Student: Which surface does this nanobody cover on its target, an acyl carrier protein from Paenibacillus?

The target sequence is: MITKVDGLKNFIASICQEKMNIAIPEVIDTEGAVETVFQLDSISMFELIVNLEDKYDTKVPDDDIERIGRMNLHELCNYFEERTVAHG

The starting binder is: QVQLQESGGGLVQAGGSLRLSCAASAAILRIYAYGWYRQAPGKERAAAAAAISGGRTYAADSVKGRFTISRDNAKNTVYLQMNSLKPEDTAVYYCAARYDGDTFEYYWGQGTQVTVSS

This is the structural model for those sequences.
Amino acid sequence: MITKVDGLKNFIASICQEKMNIAIPEVIDTEGAVETVFQLDSISMFELIVNLEDKYDTKVPDDDIERIGRMNLHELCNYFEERTVAHG
Amino acid sequence: QVQLQESGGGLVQAGGSLRLSCAASAAILRIYAYGWYRQAPGKERAAAAAAISGGRTYAADSVKGRFTISRDNAKNTVYLQMNSLKPEDTAVYYCAARYDGDTFEYYWGQGTQVTVSS
């Protein structure tokens, strides 16, 4: 059984490896900030955010972009899941 | 193979503006991500601005509101508009792009010097 957090973790790892050619850690700390855990700089974190926007069919406000990199996987999962709950 | 050629660097007074250009040898529609990095003397290279296929753009907090990345598909060129320049913006600016391919290659220009005098 894959949790939503595990699913997000696997998606981020695949984007890092396949689209950004970034090595992923052997053990992924779900409590650490995503940008630190995956060793992303500002542009690669932005690339990841755009891929997450595509995955969740939503748009991240510009003011949230740098804050998102400091979220851990649980916070990030909640952030995107709340934004994809359809109200329209 | 993509080749990137930068232009538009130079000497400018603080408070001034400068526009960098980055001409690509291949159609920029095939580039997933592109941006401008900068490296000041004695400092690490840092991202200044980026854009993703589909039009999403980003500027680092240190330059937000002052630097704007854009592109012109007809001219196959990426731009960095730099306004309200400060001496701390002095750096070599590099255009960079990720090409859509089997392994996603990141291509770099040769760099263009921007010097902001007080």

Tutor: It covers a largely helical patch, where the target's Ile43, Phe46, Val50 and Ile65 lie among the acidic Glu47, Glu53, Asp62 and Glu66, with Met20 to one side. Numbering runs sequentially along each chain, without an antibody scheme. However plausible they seem, all structures and outcomes here are computed, not measured.

Student: Is Arg56Leu, in the binder's CDR2, predicted to weaken binding?

Tutor: Yes, it comes out weaker. Arg56 lies against the target's Phe46, Val50 and Lys59, forms salt bridges with Glu53 and Asp62, and hydrogen-bonds to the Val60 backbone. Leucine cannot make those polar links, which may matter in this arrangement. The variant has no reliable placement, so its contacts are unknown.

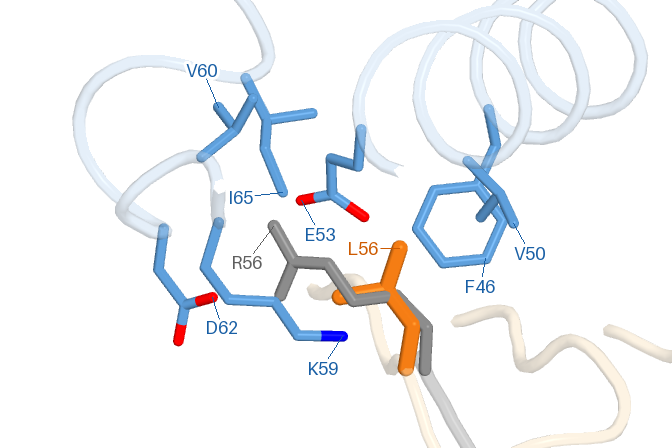
Arg56Leu near target Phe46, Glu53 and Asp62, with the old side chain gray, the new one orange and target residues blue. Throughout, dashed lines are the polar contacts of just the one model drawn; the discussion ignores those that don't recur across predictions.

Student: With Tyr58Lys, also in CDR2, is the binder expected to be less sticky?

Tutor: Yes, less sticky, and its position becomes uncertain. Tyr58 rests on the target's Ser42, Phe46, Ile65 and Glu66, hydrogen-bonding to the last. Lysine might pair with that glutamate, but probably replaces the ring's nonpolar packing poorly.

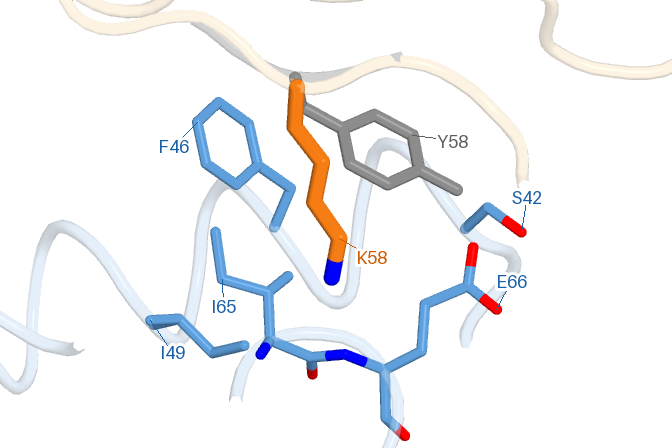
Tyr58Lys, overlaid on the earlier pose, near target Phe46, Ile65 and Glu66.

Student: Does Tyr58Leu give better predicted affinity than the current lead has?

Tutor: No, poorer, again without a dependable pose. Leucine is nonpolar but shorter and branched, so with the binder seated this way it may not fill the ring's place against the target's Phe46 and Ile65.

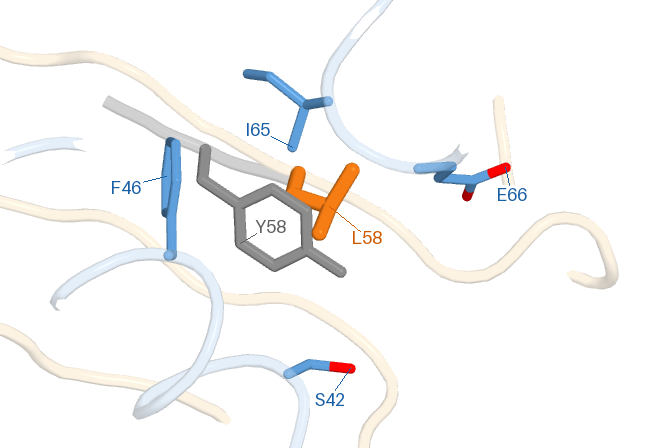
Tyr58Leu beside target Ser42, Phe46, Ile65 and Glu66.

Student: Does Phe104Ile, in CDR3, make a weaker binder in the prediction?

Tutor: No, binding is about unchanged. Phe104 has no consistent contact, whereas isoleucine settles against the target's Lys19, Met20 and Asn21. That extra packing brings no evident gain, and the replacement is not kept.

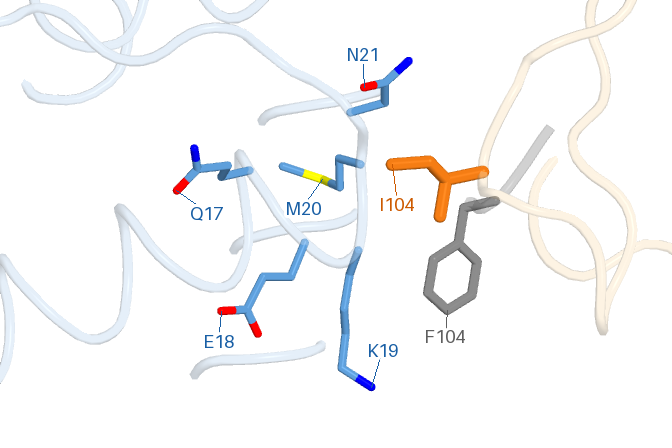
Phe104Ile beside target Lys19, Met20 and Asn21.

Student: Should we expect less stickiness from Tyr106Glu, further along CDR3?

Tutor: No, it is modelled as about equally sticky. Tyr106 only grazes the target's Ile43, and glutamate makes no lasting contact, so little seems to be at stake.

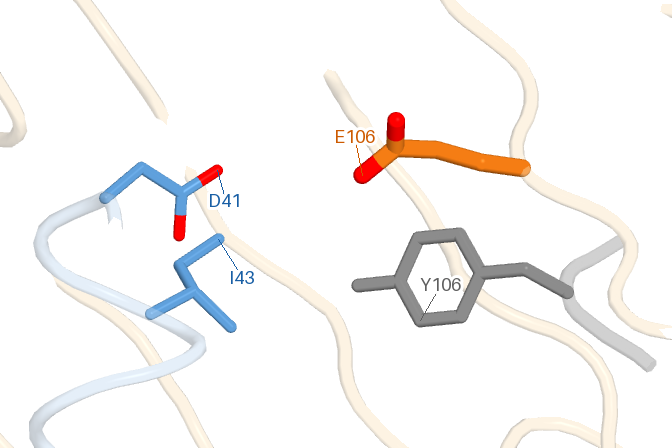
Tyr106Glu near target Asp41 and Ile43.

Student: Does Arg56Ile improve the computed affinity?

Tutor: No, affinity is poorer, and the binder cannot be placed with confidence. Like leucine, isoleucine gives up the salt bridges to the target's Glu53 and Asp62, apparently without compensation in this setting.

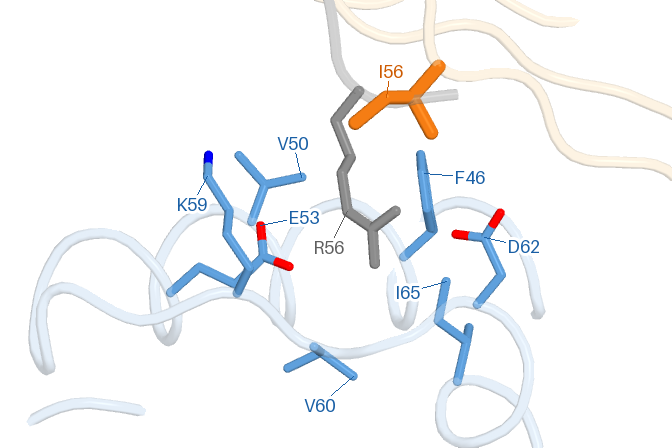
Arg56Ile near target Phe46, Glu53 and Asp62.

Student: Do Tyr32Phe, Thr57Pro and Tyr106Phe together weaken predicted binding?

Tutor: Yes, and no trustworthy pose emerges. In the current lead, Tyr32 of CDR1 has no regular contact, while Thr57 and Tyr106 merely brush the target's Phe46 and Ile43, respectively. Those contacts do not explain the loss. Proline might distort CDR2, but its effect is not isolated.

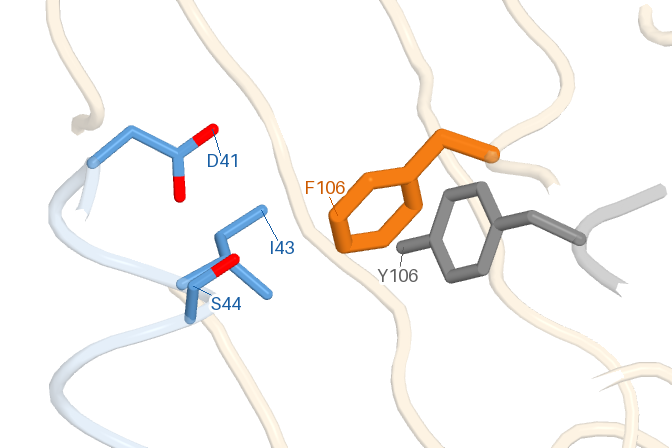
Tyr106Phe near target Asp41, Ile43 and Ser44.

Student: With Arg56Thr, is the binder modelled as less sticky?

Tutor: Yes, less sticky, with no settled placement. Threonine is polar, but uncharged and probably too short to reproduce arginine's links to the target's Glu53, Asp62 and Val60.

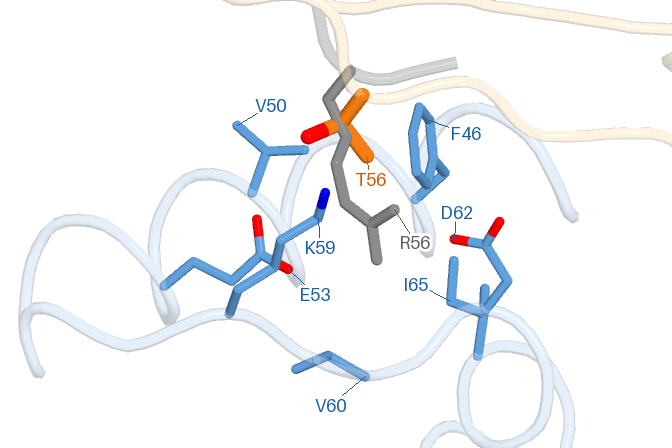
Arg56Thr, overlaid on the earlier pose, near target Glu53, Val60 and Asp62.

Student: Is Thr103Arg, in CDR3, expected to beat the current lead's affinity?

Tutor: No, affinity is about equal. Neither side chain touches the target consistently, so the added charge presumably finds no partner. The starting design remains the current lead.

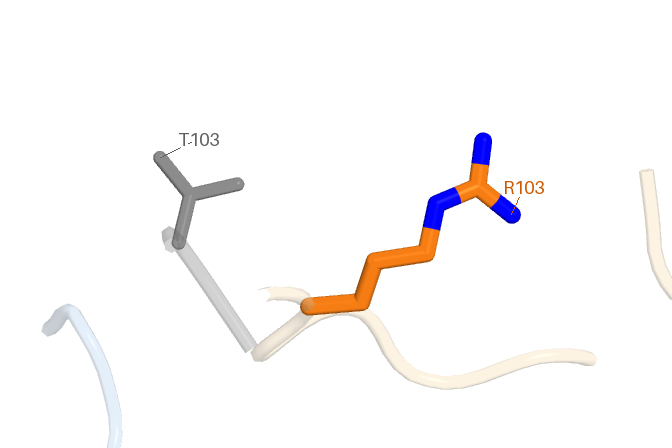
Thr103Arg, with the old binder overlaid on the new pose and no target residue close enough to draw.

Student: Is Tyr58Phe a weaker binder by prediction?

Tutor: No, much the same. Phenylalanine loses the hydrogen bond to the target's Glu66 and the touch on Ser42, yet still lies against Phe46, Ile65 and Glu66. This suggests that the ring matters more here than the hydroxyl.

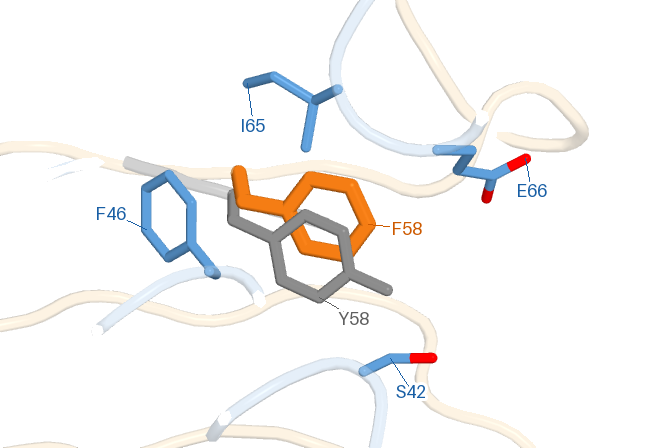
Tyr58Phe beside target Ser42, Phe46, Ile65 and Glu66.

Student: Does combining Tyr58Phe, Arg98Lys and Thr103Tyr reduce the expected stickiness?

Tutor: No, it is roughly level. Phe58 packs as it does alone. Lys98, in CDR3, retains arginine's salt bridge to the target's Glu47 but loses its packing on Met20, while Tyr103 just skims Lys19 and Met20. The main interactions seem to survive, but none of these replacements is kept.

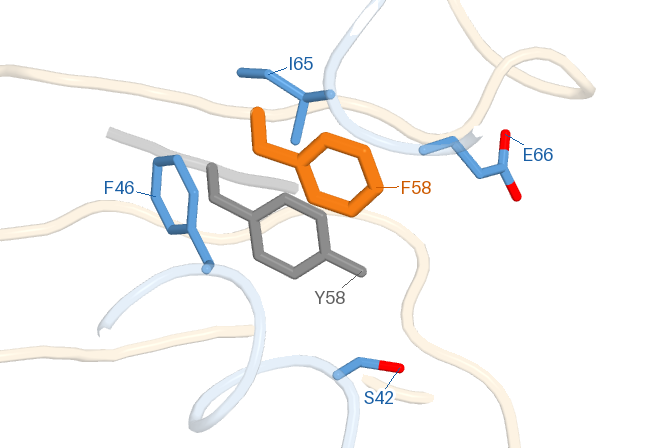
Tyr58Phe in the combined variant, near target Phe46, Ile65 and Glu66.

Student: Does Ile52Ser, in CDR2, offer better predicted affinity?

Tutor: Yes, better, and it becomes the current lead. Ile52 touches the target's Phe46, Glu47 and Val50, whereas serine touches only Phe46. Elsewhere, the binder's Tyr32 gains hydrogen bonds to Glu47 and the Lys19 backbone, and its Tyr37 meets Ser42. Its Ala33 leaves Glu47, and its Asp61 loses its hold on Glu66. The smaller side chain may let neighboring residues settle more favorably.

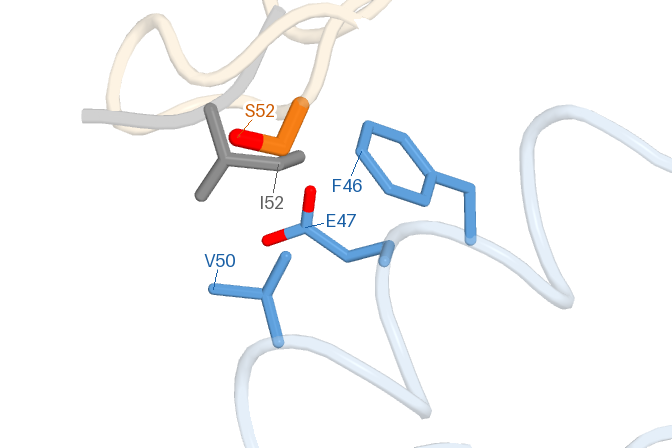
Ile52Ser beside target Phe46, Glu47 and Val50.

Student: On that background, are Tyr32Arg, Tyr58Leu and Thr103Lys predicted to weaken binding?

Tutor: Yes, weaker, with no convincing pose. The variant replaces both the Tyr32 that bonds to the target's Lys19 and Glu47 and the ring resting on Phe46 and Ile65. Either could matter, while Thr103 hardly reaches Asn21, but their effects cannot be separated.

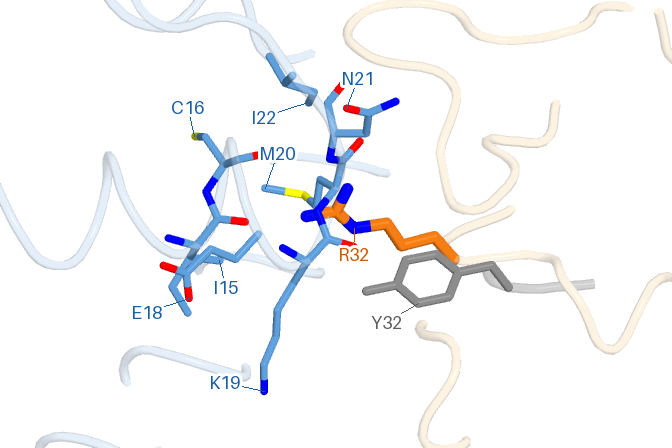
Tyr32Arg, overlaid on the earlier pose, near target Lys19, Met20 and Asn21.

Student: With Tyr32Leu, Ser52Asn and Arg98Asn, is the binder expected to be less sticky?

Tutor: Yes, far less, and its placement is unresolved. Leucine cannot supply Tyr32's hydrogen bonds, Asn52 adds bulk by the target's Phe46, and Asn98 may be too short for Arg98's current bond to the Met20 backbone. Any of these could contribute.

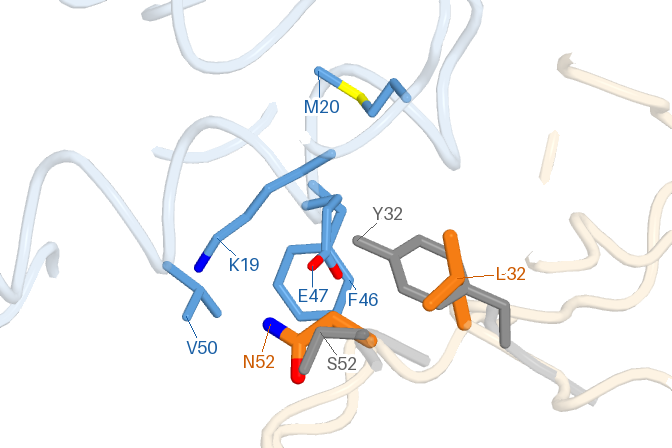
Ser52Asn and Tyr32Leu near target Lys19, Phe46 and Glu47.

Student: Do Gly35Tyr, Arg56Leu and Tyr58Leu give better computed affinity than the current lead has?

Tutor: Yes, far better, and this variant becomes the current lead. The binder shifts on the target. In CDR1, where Gly35 scarcely meets the target's Ile43, Tyr35 hydrogen-bonds to Glu47. Leu56 trades the salt bridges for packing against Phe46, Ile49, Val60 and Ile65, and Leu58 adds Ser42 and Ile43 to that position's contacts with Phe46 and Ile65.

The binder's Tyr32 leaves Lys19 and Glu47 for Val50 and Asn51, while its Ala47 and Ala50 meet Ile43 and Phe46, respectively. Each leucine alone lowers predicted binding in the starting design, so their value seems to depend on context, perhaps on this new seating. No single replacement can claim the gain.

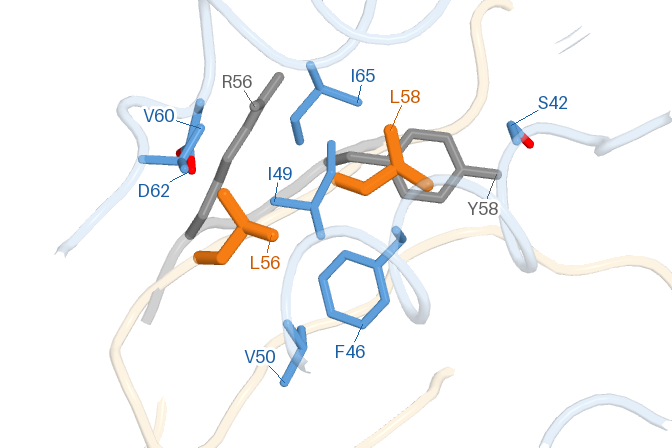
Arg56Leu and Tyr58Leu, with the old binder overlaid on the new pose, near target Phe46, Ile49, Val60 and Ile65.

Student: Do Tyr32Phe, Tyr35Phe and Ser52Glu make that binder weaker in the prediction?

Tutor: Yes, far weaker. The phenylalanines still pack, Phe32 on the target's Val50 and Glu53 and Phe35 on Phe46 and Glu47, but the tyrosines' hydrogen bonds to Asn51 and Glu47 vanish. Where Ser52 touches Val50, Glu52 meets Phe46 and brings negative charge near Asp62.

The pose moves, taking the binder's Leu56 off Ile49 and Val60 and breaking its Thr57 backbone bond to Asp62. New bonds from its Tyr37 to Glu47 and Arg98 to Asn51 evidently do not compensate. Repulsion and lost bonds are both plausible causes.

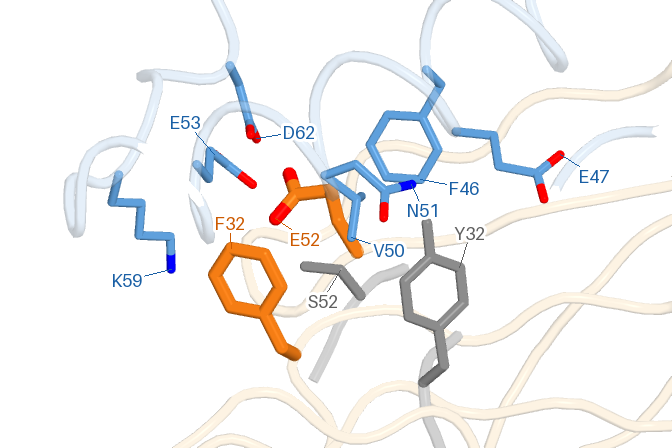
Ser52Glu and Tyr32Phe near target Val50, Asn51 and Asp62.

Student: With Leu56Arg, restoring the original residue, is the modelled binder less sticky?

Tutor: Yes, far less. Arginine regains a salt bridge to the target's Asp62 and touches Phe46 and Ile65, but lacks leucine's contacts with Ile49 and Val60. As the binder shifts, its Ser52 meets Phe46, its Thr57 loses its hydrogen bonds to Asp62, and its Leu58 leaves Ile65. This lone replacement suggests that, alongside Ser52, Tyr35 and Leu58, nonpolar packing at position 56 is worth more than the salt bridge.

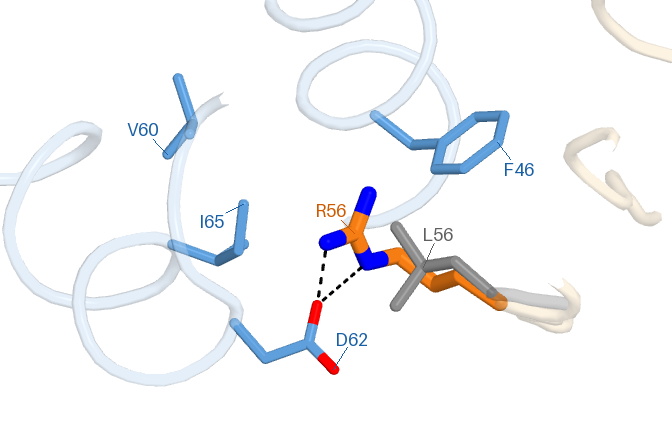
Leu56Arg, with the old binder overlaid on the new pose, near target Phe46, Val60, Asp62 and Ile65.

Student: Which design is best overall?

Tutor: The one carrying Gly35Tyr, Ile52Ser, Arg56Leu and Tyr58Leu. It is predicted to bind far better than the start, with moderate confidence in its interface.

Its sequence is: QVQLQESGGGLVQAGGSLRLSCAASAAILRIYAYYWYRQAPGKERAAAAAASSGGLTLAADSVKGRFTISRDNAKNTVYLQMNSLKPEDTAVYYCAARYDGDTFEYYWGQGTQVTVSS

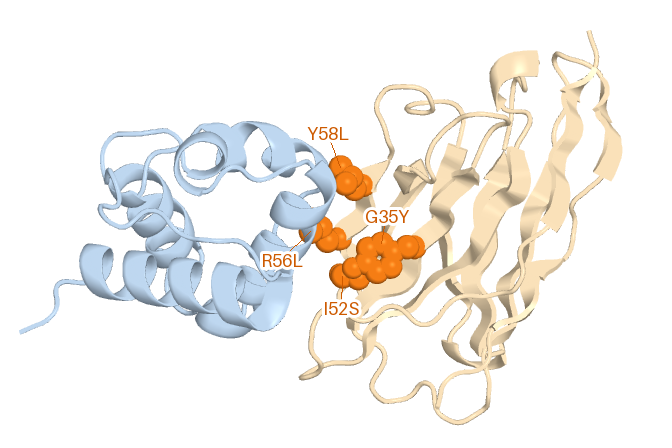
The final complex, with the target pale blue, the binder pale orange and side chains that differ from the start as orange spheres.

Student: So what does this target want from a binder?

Tutor: The predictions favor nonpolar cover over the target's Ile43, Phe46, Ile49, Val60 and Ile65, supplied by the binder's Leu56 and Leu58, with a small serine at 52. Polar partners surround that patch. The binder's Tyr35, Arg98 and Tyr106 engage Glu47, its Tyr32 bonds to Asn51, its Thr57 to Asp62, and its Lys64 pairs with Glu66, though none is tested alone in this pose.

They argue against combining an acid at 52 with removal of the hydroxyls at 32 and 35, and against mixing the two arrangements. The starting pose prefers arginine at 56 and an aromatic ring at 58, while the final one accommodates leucine at both and fares far worse with arginine back at 56.